Biochemist: The target is an Activator of Hsp90 ATPase homologue 1/2-like C-terminal domain-containing protein from Hyphomicrobiales, possibly just one domain of it.

Its sequence is: MTRTLNAPRALVWKAWTEPEHIVRWWGPRNYTTKIIKQDVRVGGEWRYQQETPEGDAYVFIGKFLEVVEPEKLVNTFGVEGMFEDKTLVETHTFEERDGKTFYRSISRFDTIEERDGMVASGMEGGARESMDKLEELLADLQQA

The starting design is an 84-residue minibinder: SFTVKDGKIVYDVESENFRLFIEWDKKTGEVPISAEAGEDIEDYKAAYEALKEAIKELKKEGLKNQLVFFVLDRLLQILQAEIN

Modelled complex:
């Protein structure tokens, strides 16, 4: 997935790493997000809980494998209690262009790209809502 | 396979080394999920196909809970990474 974010890379990095920002943009719209852990260093853990209004709670977990501020973040991604011990690796890159940030995310699944079709559209739907919220947050943080 | 019981749509698929359980309670809106798979690549493939079918049927039945679909989509990616 790629996206041009209308913000300097330093601000985008803060939005990705600071709990007070992540809570505002991470995940689909209209759910409650709680940041349980956000230890942005190699070997550090991240753990976010999302809750539906109906009372379901889902916990997303992972570890940071690479942290190259402000250009690259690599983490694992899993869901607590579902397919225990199984995770995927996500790579996030940030490149500054003309005062904006070119964002790219790559998963192991995405590197076998052109494969389809599989669930990319469903994935893009949830990821799109998160990225839309991120753009709204970045605009709010830059309000003049 | 989906069943309808007491206002709930239940998807419960189990084999020797994997289980996928999804229940949508249309009255409360709750969607408890349980998912387990062994370490055999054939178990991952079976779980992957079952999860694809569950997503398809939940959409067909009108589930609109985007967080549930976000979770299920991520589980598909986790399984795909294990298959590859």
């Amino acid at each position: 997935m790629t996206r041009t974010l209308n913000a300097p890379r330093a601000l985008v990095w803060k939005a990705w790493t600071e709990p007070e920002h992540i809570v505002r943009w991470w995940g689909p719209r209209n759910y409650t997000t709680k940041i349980i852990k956000q230890d942005v260093r190699v070997g550090g853990e991240w753990r976010y809980q999302q809750e539906t209004p109906e009372g379901d709670a889902y916990v997303f977990i992972g570890k940071f494998l690479e942290v190259v501020e402000p250009e690259k973040l690599v983490n694992t991604f899993g869901v607590e209690g579902m397919f225990e011990d199984k995770t995927l690796v996500e790579t996030h890159t940030f490149e500054e262009r003309d005062g904006k940030t070119f964002y790219r995310s790559i998963s192991r699944f995405d590197t076998i790209e052109e494969r389809d079709g599989m669930v990319a559209s469903g994935m893009e739907g949830g990821a799109r809502e998160s990225m839309d919220k991120l753009e709204e947050l970045l605009a709010d943080l830059q309000q003049a | 396979s989906f069943t309808v019981k007491d206002g709930k749509i239940v998807y419960d698929v189990e084999s020797e080394n994997f289980r996928l359980f999804i229940e949508w309670d249309k009255k409360t809106g709750e969607v408890p999920i349980s998912a387990e798979a062994g370490e055999d690549i054939e178990d991952y493939k079976a779980a992957y196909e079952a999860l694809k079918e569950a997503i398809k049927e939940l959409k067909k039945e009108g589930l609109k809970n985007q967080l549930v679909f976000f979770v299920l989509d991520r589980l598909l990616q986790i399984l795909q990474a294990e298959i590859n």

How does it sit?

Structural biologist: The structures are all predictions, and every binding outcome is inferred from them rather than measured. The binder's second helix lies along a largely hydrophobic target surface that includes Trp26, Tyr58, Phe60 and Phe77. Its fourth strand runs beside the target's Met82 and Phe83, and a neighbouring binder loop meets the target's Glu54 and Asp56.

Biochemist: What happens with aspartate in place of the binder's Asn65 and tyrosine in place of Phe69?

Structural biologist: The pair comes out ahead in the prediction and becomes the running best. In the loop before the second helix, Asp65 keeps the hydrogen bond to the target's Tyr31 and now rests against it, despite the like charge of the target's Glu54 nearby. Tyr69 reaches the target's Ser121, where phenylalanine has no lasting contact. Either swap could be responsible.

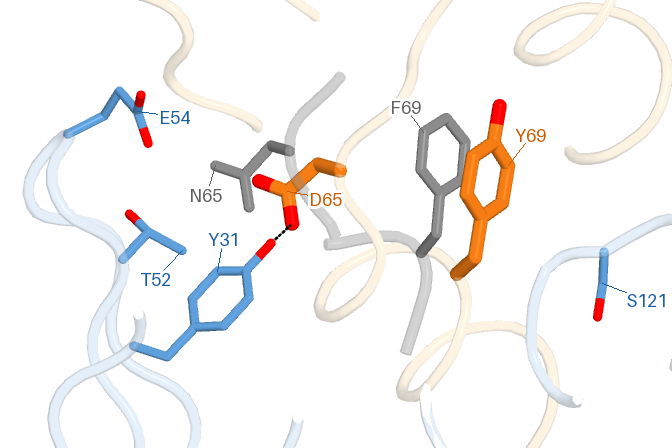
Asp65 and Tyr69 near the target's Tyr31, Glu54 and Ser121, with old side chains gray, new ones orange and target residues blue. Dashes in these pictures mark polar contacts in a single prediction; the text counts only contacts that most of the models share.

Biochemist: And serine in place of Val68, in the second helix?

Structural biologist: Predicted binding is much weaker, and the binder has no reliable placement. Val68 only grazes the target's Tyr58, so its contacts don't explain this. Perhaps the valine supports the binder's own fold.

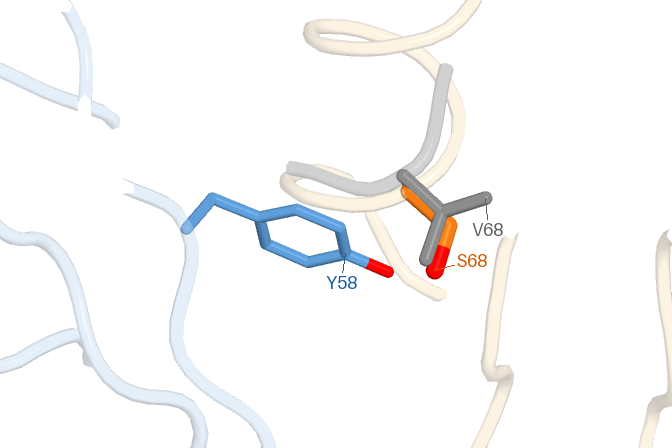
Serine in place of Val68, with the target's Tyr58.

Biochemist: How does arginine fare in place of Ala37, on the fourth strand?

Structural biologist: It is a predicted loss. Arginine keeps alanine's contact with the target's Phe83 and forms a salt bridge to Asp85, but crowds the positively charged Lys86. The binder's Tyr44 and Ala47 also lose their contacts with that target loop, suggesting that a long, charged side chain disturbs the fit.

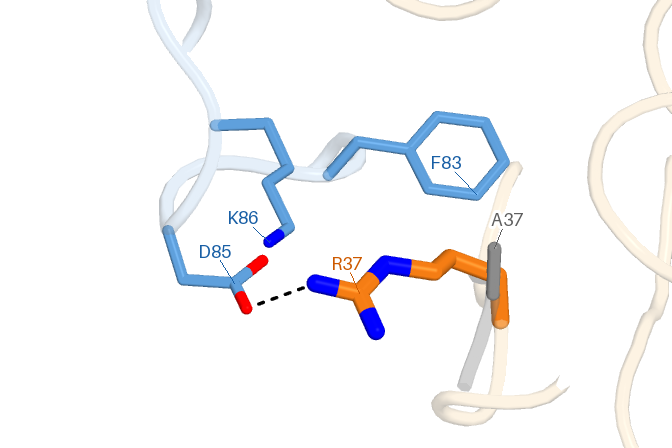
Arginine in place of Ala37, with the target's Phe83, Asp85 and Lys86.

Biochemist: What about alanine in place of Thr28, with tyrosine in place of Arg74?

Structural biologist: That falls far behind in the prediction, with no dependable binding arrangement. Thr28, in a loop, merely brushes the target's Glu54. Arg74, in the second helix, lies against the target's Phe77 and forms a salt bridge to Glu90. Tyrosine cannot supply that charge, making it the likelier cause, though neither swap is tried alone.

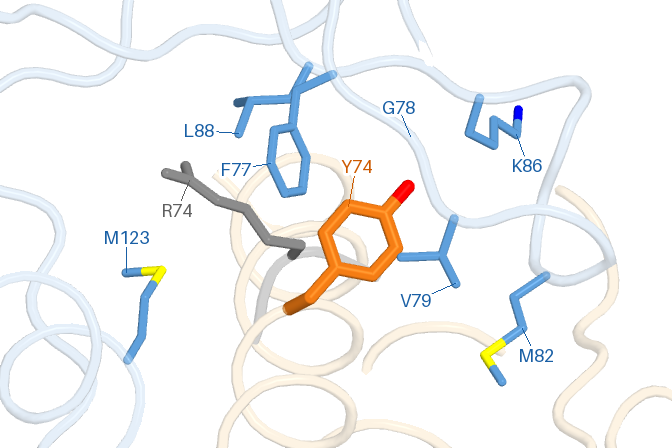
Tyrosine in place of Arg74, with target residues including Phe77, Val79 and Leu88.

Biochemist: Suppose glutamine goes in place of Leu67 and methionine in place of Tyr69?

Structural biologist: The predicted loss is large, and the binder's position becomes uncertain. Leu67 nestles among the target's Tyr31, Gln50, Tyr58 and Phe60, an aromatic setting that probably suits a polar amide poorly. Replacing Tyr69, which touches the target's Ser121, may contribute too.

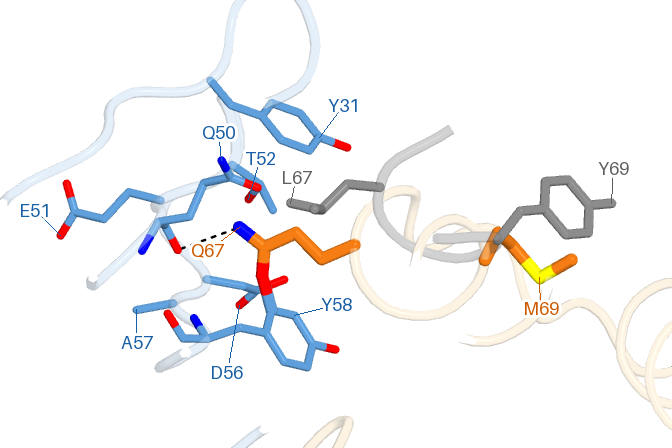
The swaps to Gln67 and Met69, with target residues including Tyr31, Gln50 and Tyr58.

Biochemist: What does leucine in place of Phe70 do, alongside tyrosine in place of Asn84?

Structural biologist: Predicted binding is weaker. From the second helix, Phe70 reaches the target's Trp26, Phe60, Phe77 and Met123, whereas leucine only skims Pro28. At the binder's tail, Tyr84 gains contact with the target's Phe109. I suspect the lost ring outweighs that, but the effects aren't separated.

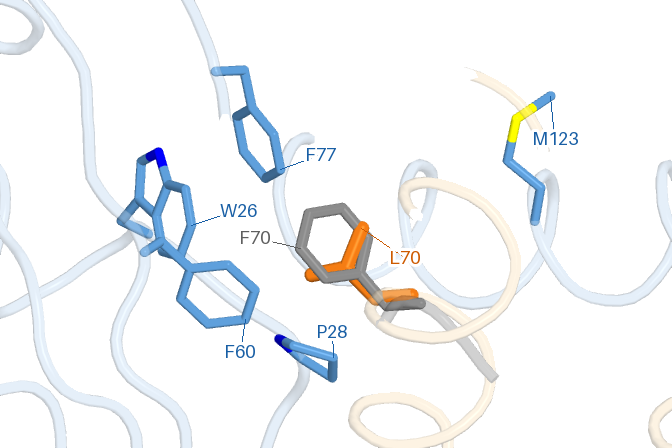
Leucine in place of Phe70, with the target's Trp26, Pro28, Phe60, Phe77 and Met123.

Biochemist: And histidine in place of Glu30, with methionine in place of Glu82?

Structural biologist: This trial gives a predicted gain, and both swaps join the running best. Glu30 sits in a loop against the target's acidic Glu54. Histidine removes that negative charge and hydrogen-bonds to the target's Asp56 and the backbone of Glu54. In the second helix, the binder's Met82 touches the target's Lys86 just as glutamate does. The contacts point toward histidine without proving it.

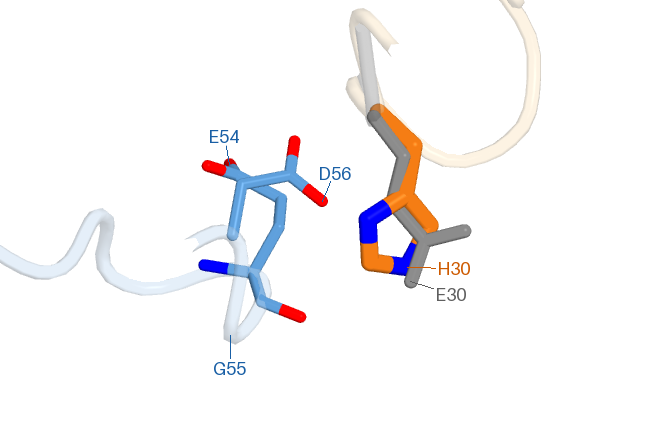
Histidine in place of Glu30, with the target's Glu54, Gly55 and Asp56.

Biochemist: How about arginine in place of Phe70, plus valine in place of Ala81?

Structural biologist: They come out far behind in the prediction. Arginine keeps the target's Trp26 but loses Phe60 and Phe77, while position 81 touches the target's Phe109 either way. As with leucine, this suggests the aromatic cluster prefers phenylalanine, although valine may share the cost.

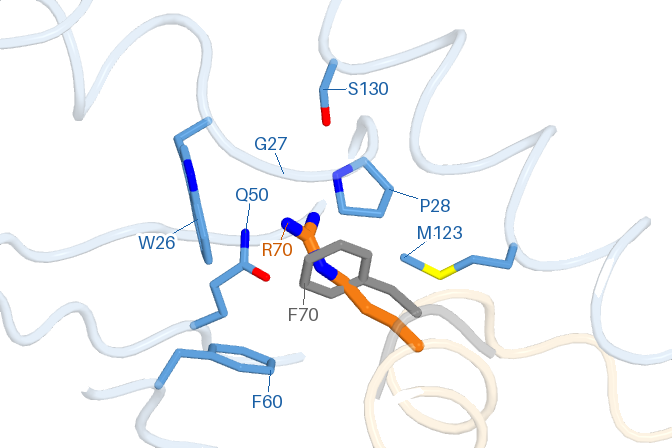
Arginine in place of Phe70, with target residues including Trp26 and Phe60.

Biochemist: What comes of threonine in place of Val71, in the second helix?

Structural biologist: Predicted binding is stronger, so threonine is carried forward. Similar in shape to valine, it stays against the target's Tyr58 and Phe60 and trades the target's Met82 for Val79. Its hydroxyl shows no hydrogen bond to the target, so the contacts leave the gain largely unexplained.

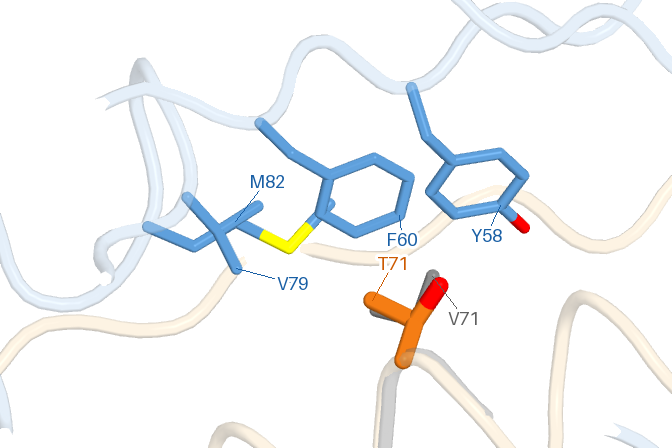
Threonine in place of Val71, with the target's Tyr58, Phe60, Val79 and Met82.

Biochemist: And arginine in place of Gln66, with tryptophan in place of Asp73?

Structural biologist: The prediction is about level, so the running best stands. Early in the second helix, Arg66 gives up glutamine's hydrogen bond to the backbone of the target's Gly126, gaining one to the backbone of Arg29 and a salt bridge to Glu129. Trp73 meets the target's Met123 and Ala127, whereas aspartate hardly reaches Met118.

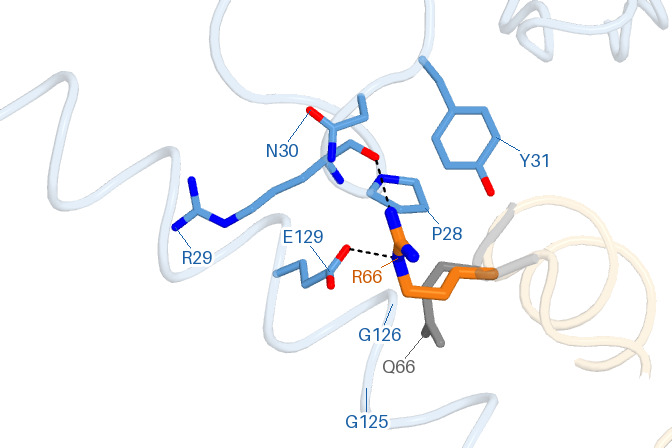
Arginine in place of Gln66, with target residues including Arg29, Gly126 and Glu129.

Biochemist: What does arginine in place of Gln66 do alone?

Structural biologist: Predicted binding is essentially unchanged. Both residues touch the target's Pro28 and hydrogen-bond through their backbone to Tyr31. The salt bridge to the target's Glu129 may simply offset the lost bond to Gly126.

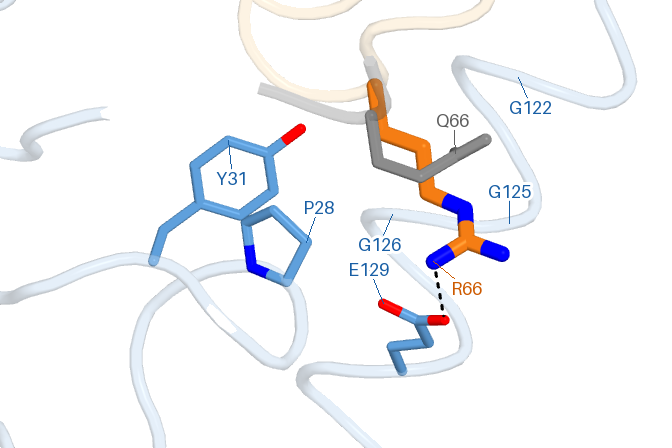
Arginine in place of Gln66, with target residues including Pro28, Tyr31 and Glu129.

Biochemist: What about valine in place of Ile55, with tryptophan in place of Asp73?

Structural biologist: There is no clear predicted gain or loss. Val55, in the first helix, meets the target's Met123, where isoleucine has no regular partner. Trp73 spreads over the target's Met123, Glu124 and Ala127. Covering more of this region apparently adds little.

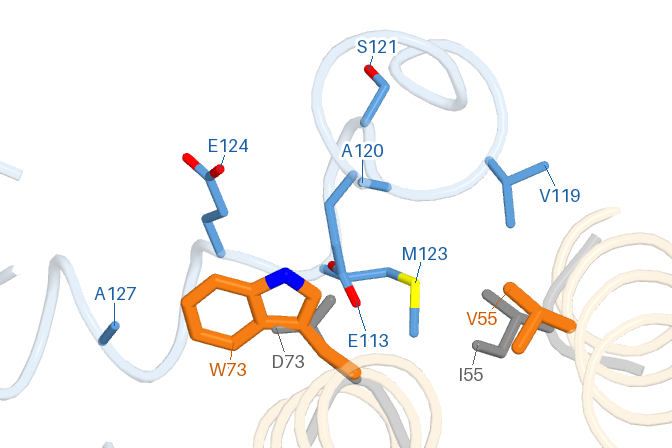
The swaps to Val55 and Trp73, with target residues including Met123, Glu124 and Ala127.

Biochemist: And tryptophan in place of Ala35, with phenylalanine in place of Thr71?

Structural biologist: That brings a large predicted loss, with no trustworthy pose. Ala35 fits against the target's Met82 and Phe83, hydrogen-bonding backbone to backbone with the latter, and Thr71 tucks against Tyr58, Phe60 and Val79. Probably one or both sites lack room for a ring.

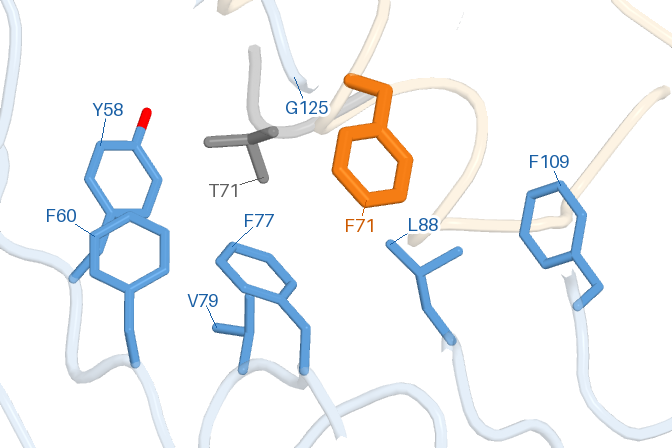
Phenylalanine in place of Thr71, with target residues including Tyr58, Phe60 and Val79.

Biochemist: How do phenylalanine in place of Tyr48 and serine in place of Asn84 compare?

Structural biologist: They roughly tie with the running best in the prediction. Position 48, in the first helix, goes from no persistent contact to a glancing one with the target's Glu114. Ser84 stays against the target's Phe109 but loses asparagine's hydrogen bond to its backbone, while the binder's Gln77 gains one to the target's Ser107, possibly compensating.

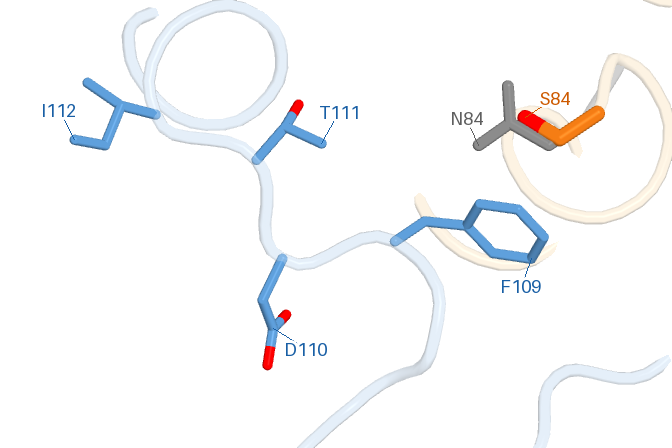
Serine in place of Asn84, with the target's Phe109, Asp110, Thr111 and Ile112.

Biochemist: And asparagine in place of the binder's Met82?

Structural biologist: Predicted binding holds about steady. Asparagine still touches the target's Lys86 and adds a hydrogen bond to the backbone of Thr87, but the binder's Glu39 loses its salt bridge to Lys86. A hydrophobic side chain seems unnecessary here.

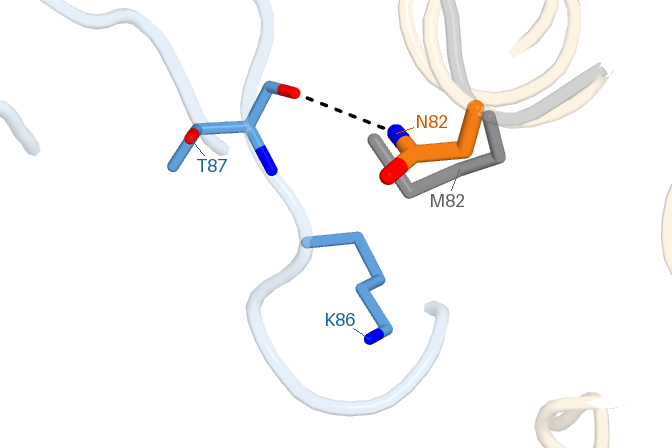
Asparagine in place of the binder's Met82, with the target's Lys86 and Thr87.

Biochemist: What about glutamine in place of Asp73?

Structural biologist: It comes out about even in the prediction. Aspartate's faint contact with the target's Met118 disappears with nothing lasting to replace it, which suggests this position contributes little.

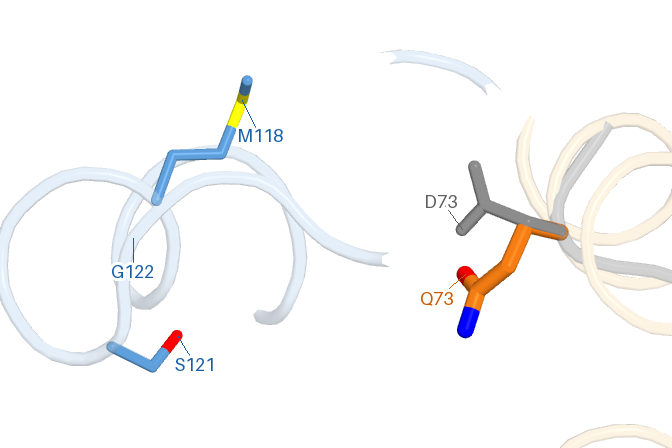
Glutamine in place of Asp73, with the target's Met118, Ser121 and Gly122.

Biochemist: And asparagine in place of Glu39, with tryptophan in place of Asp73?

Structural biologist: Predicted binding stays much the same. In its loop, Asn39 replaces the salt bridge to the target's Lys86 with a hydrogen bond. Trp73 now leans on the target's Gly122, and its shifting partners suggest it has no defined pocket.

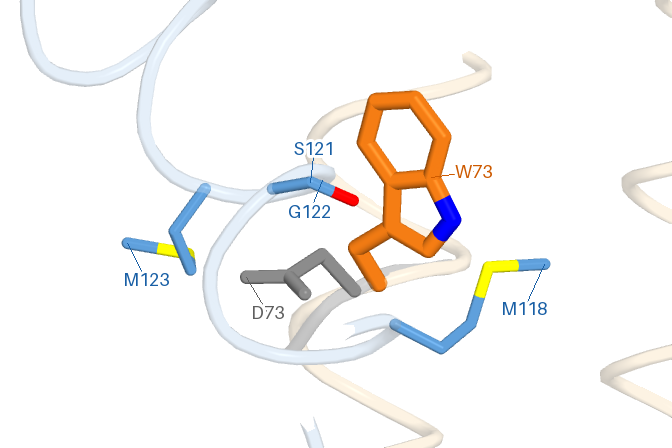
Tryptophan in place of Asp73, with the target's Met118, Ser121, Gly122 and Met123.

Biochemist: Which design is best overall?

Structural biologist: The one carrying His30, Asp65, Tyr69, Thr71 and Met82. It comes out far ahead of the start in the prediction, with a confidently modelled interface.

Its sequence is: SFTVKDGKIVYDVESENFRLFIEWDKKTGHVPISAEAGEDIEDYKAAYEALKEAIKELKKEGLKDQLVYFTLDRLLQILQAMIN

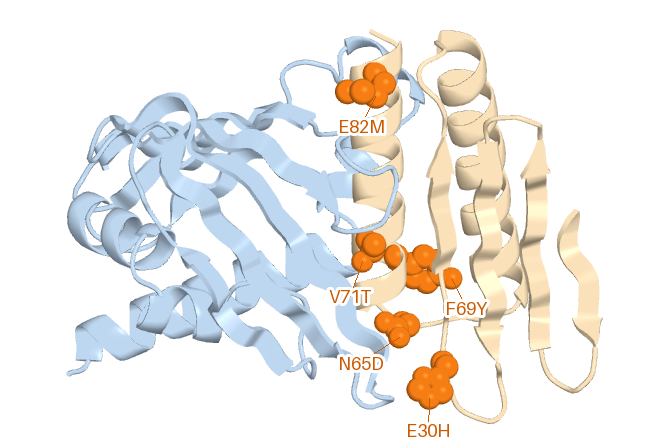
The whole final complex, with the target pale blue, the binder pale orange and side chains that differ from the start as orange spheres.

Biochemist: So what does this target want from a binder?

Structural biologist: The predictions favor a helix fitted closely to its aromatic surface. That means hydrophobic Leu67 beside the target's Tyr31 and Tyr58, aromatic Phe70 against Trp26, Phe60 and Phe77, compact Thr71 by Val79, and positive Arg74 paired with Glu90. The binder's Leu75 and Ile78 extend that contact, though neither is varied.

Along the strand, the predictions favor small residues at binder positions 35 and 37, beside the target's Phe83. They also favor a neutral hydrogen-bonding residue such as His30 facing the target's Glu54 and Asp56, and Asp65 together with Tyr69. Much of this is inferred from paired swaps. Binder positions 66, 73 and 82 tolerate the alternatives tried, with no predicted gain from their extra contacts.

The changes to avoid, on these predictions, are serine at binder position 68, arginine at 37, bulky rings at 35 and 71 together, and probably any swap that removes the hydrophobic side chain at 67, the ring at 70 or the charge at 74.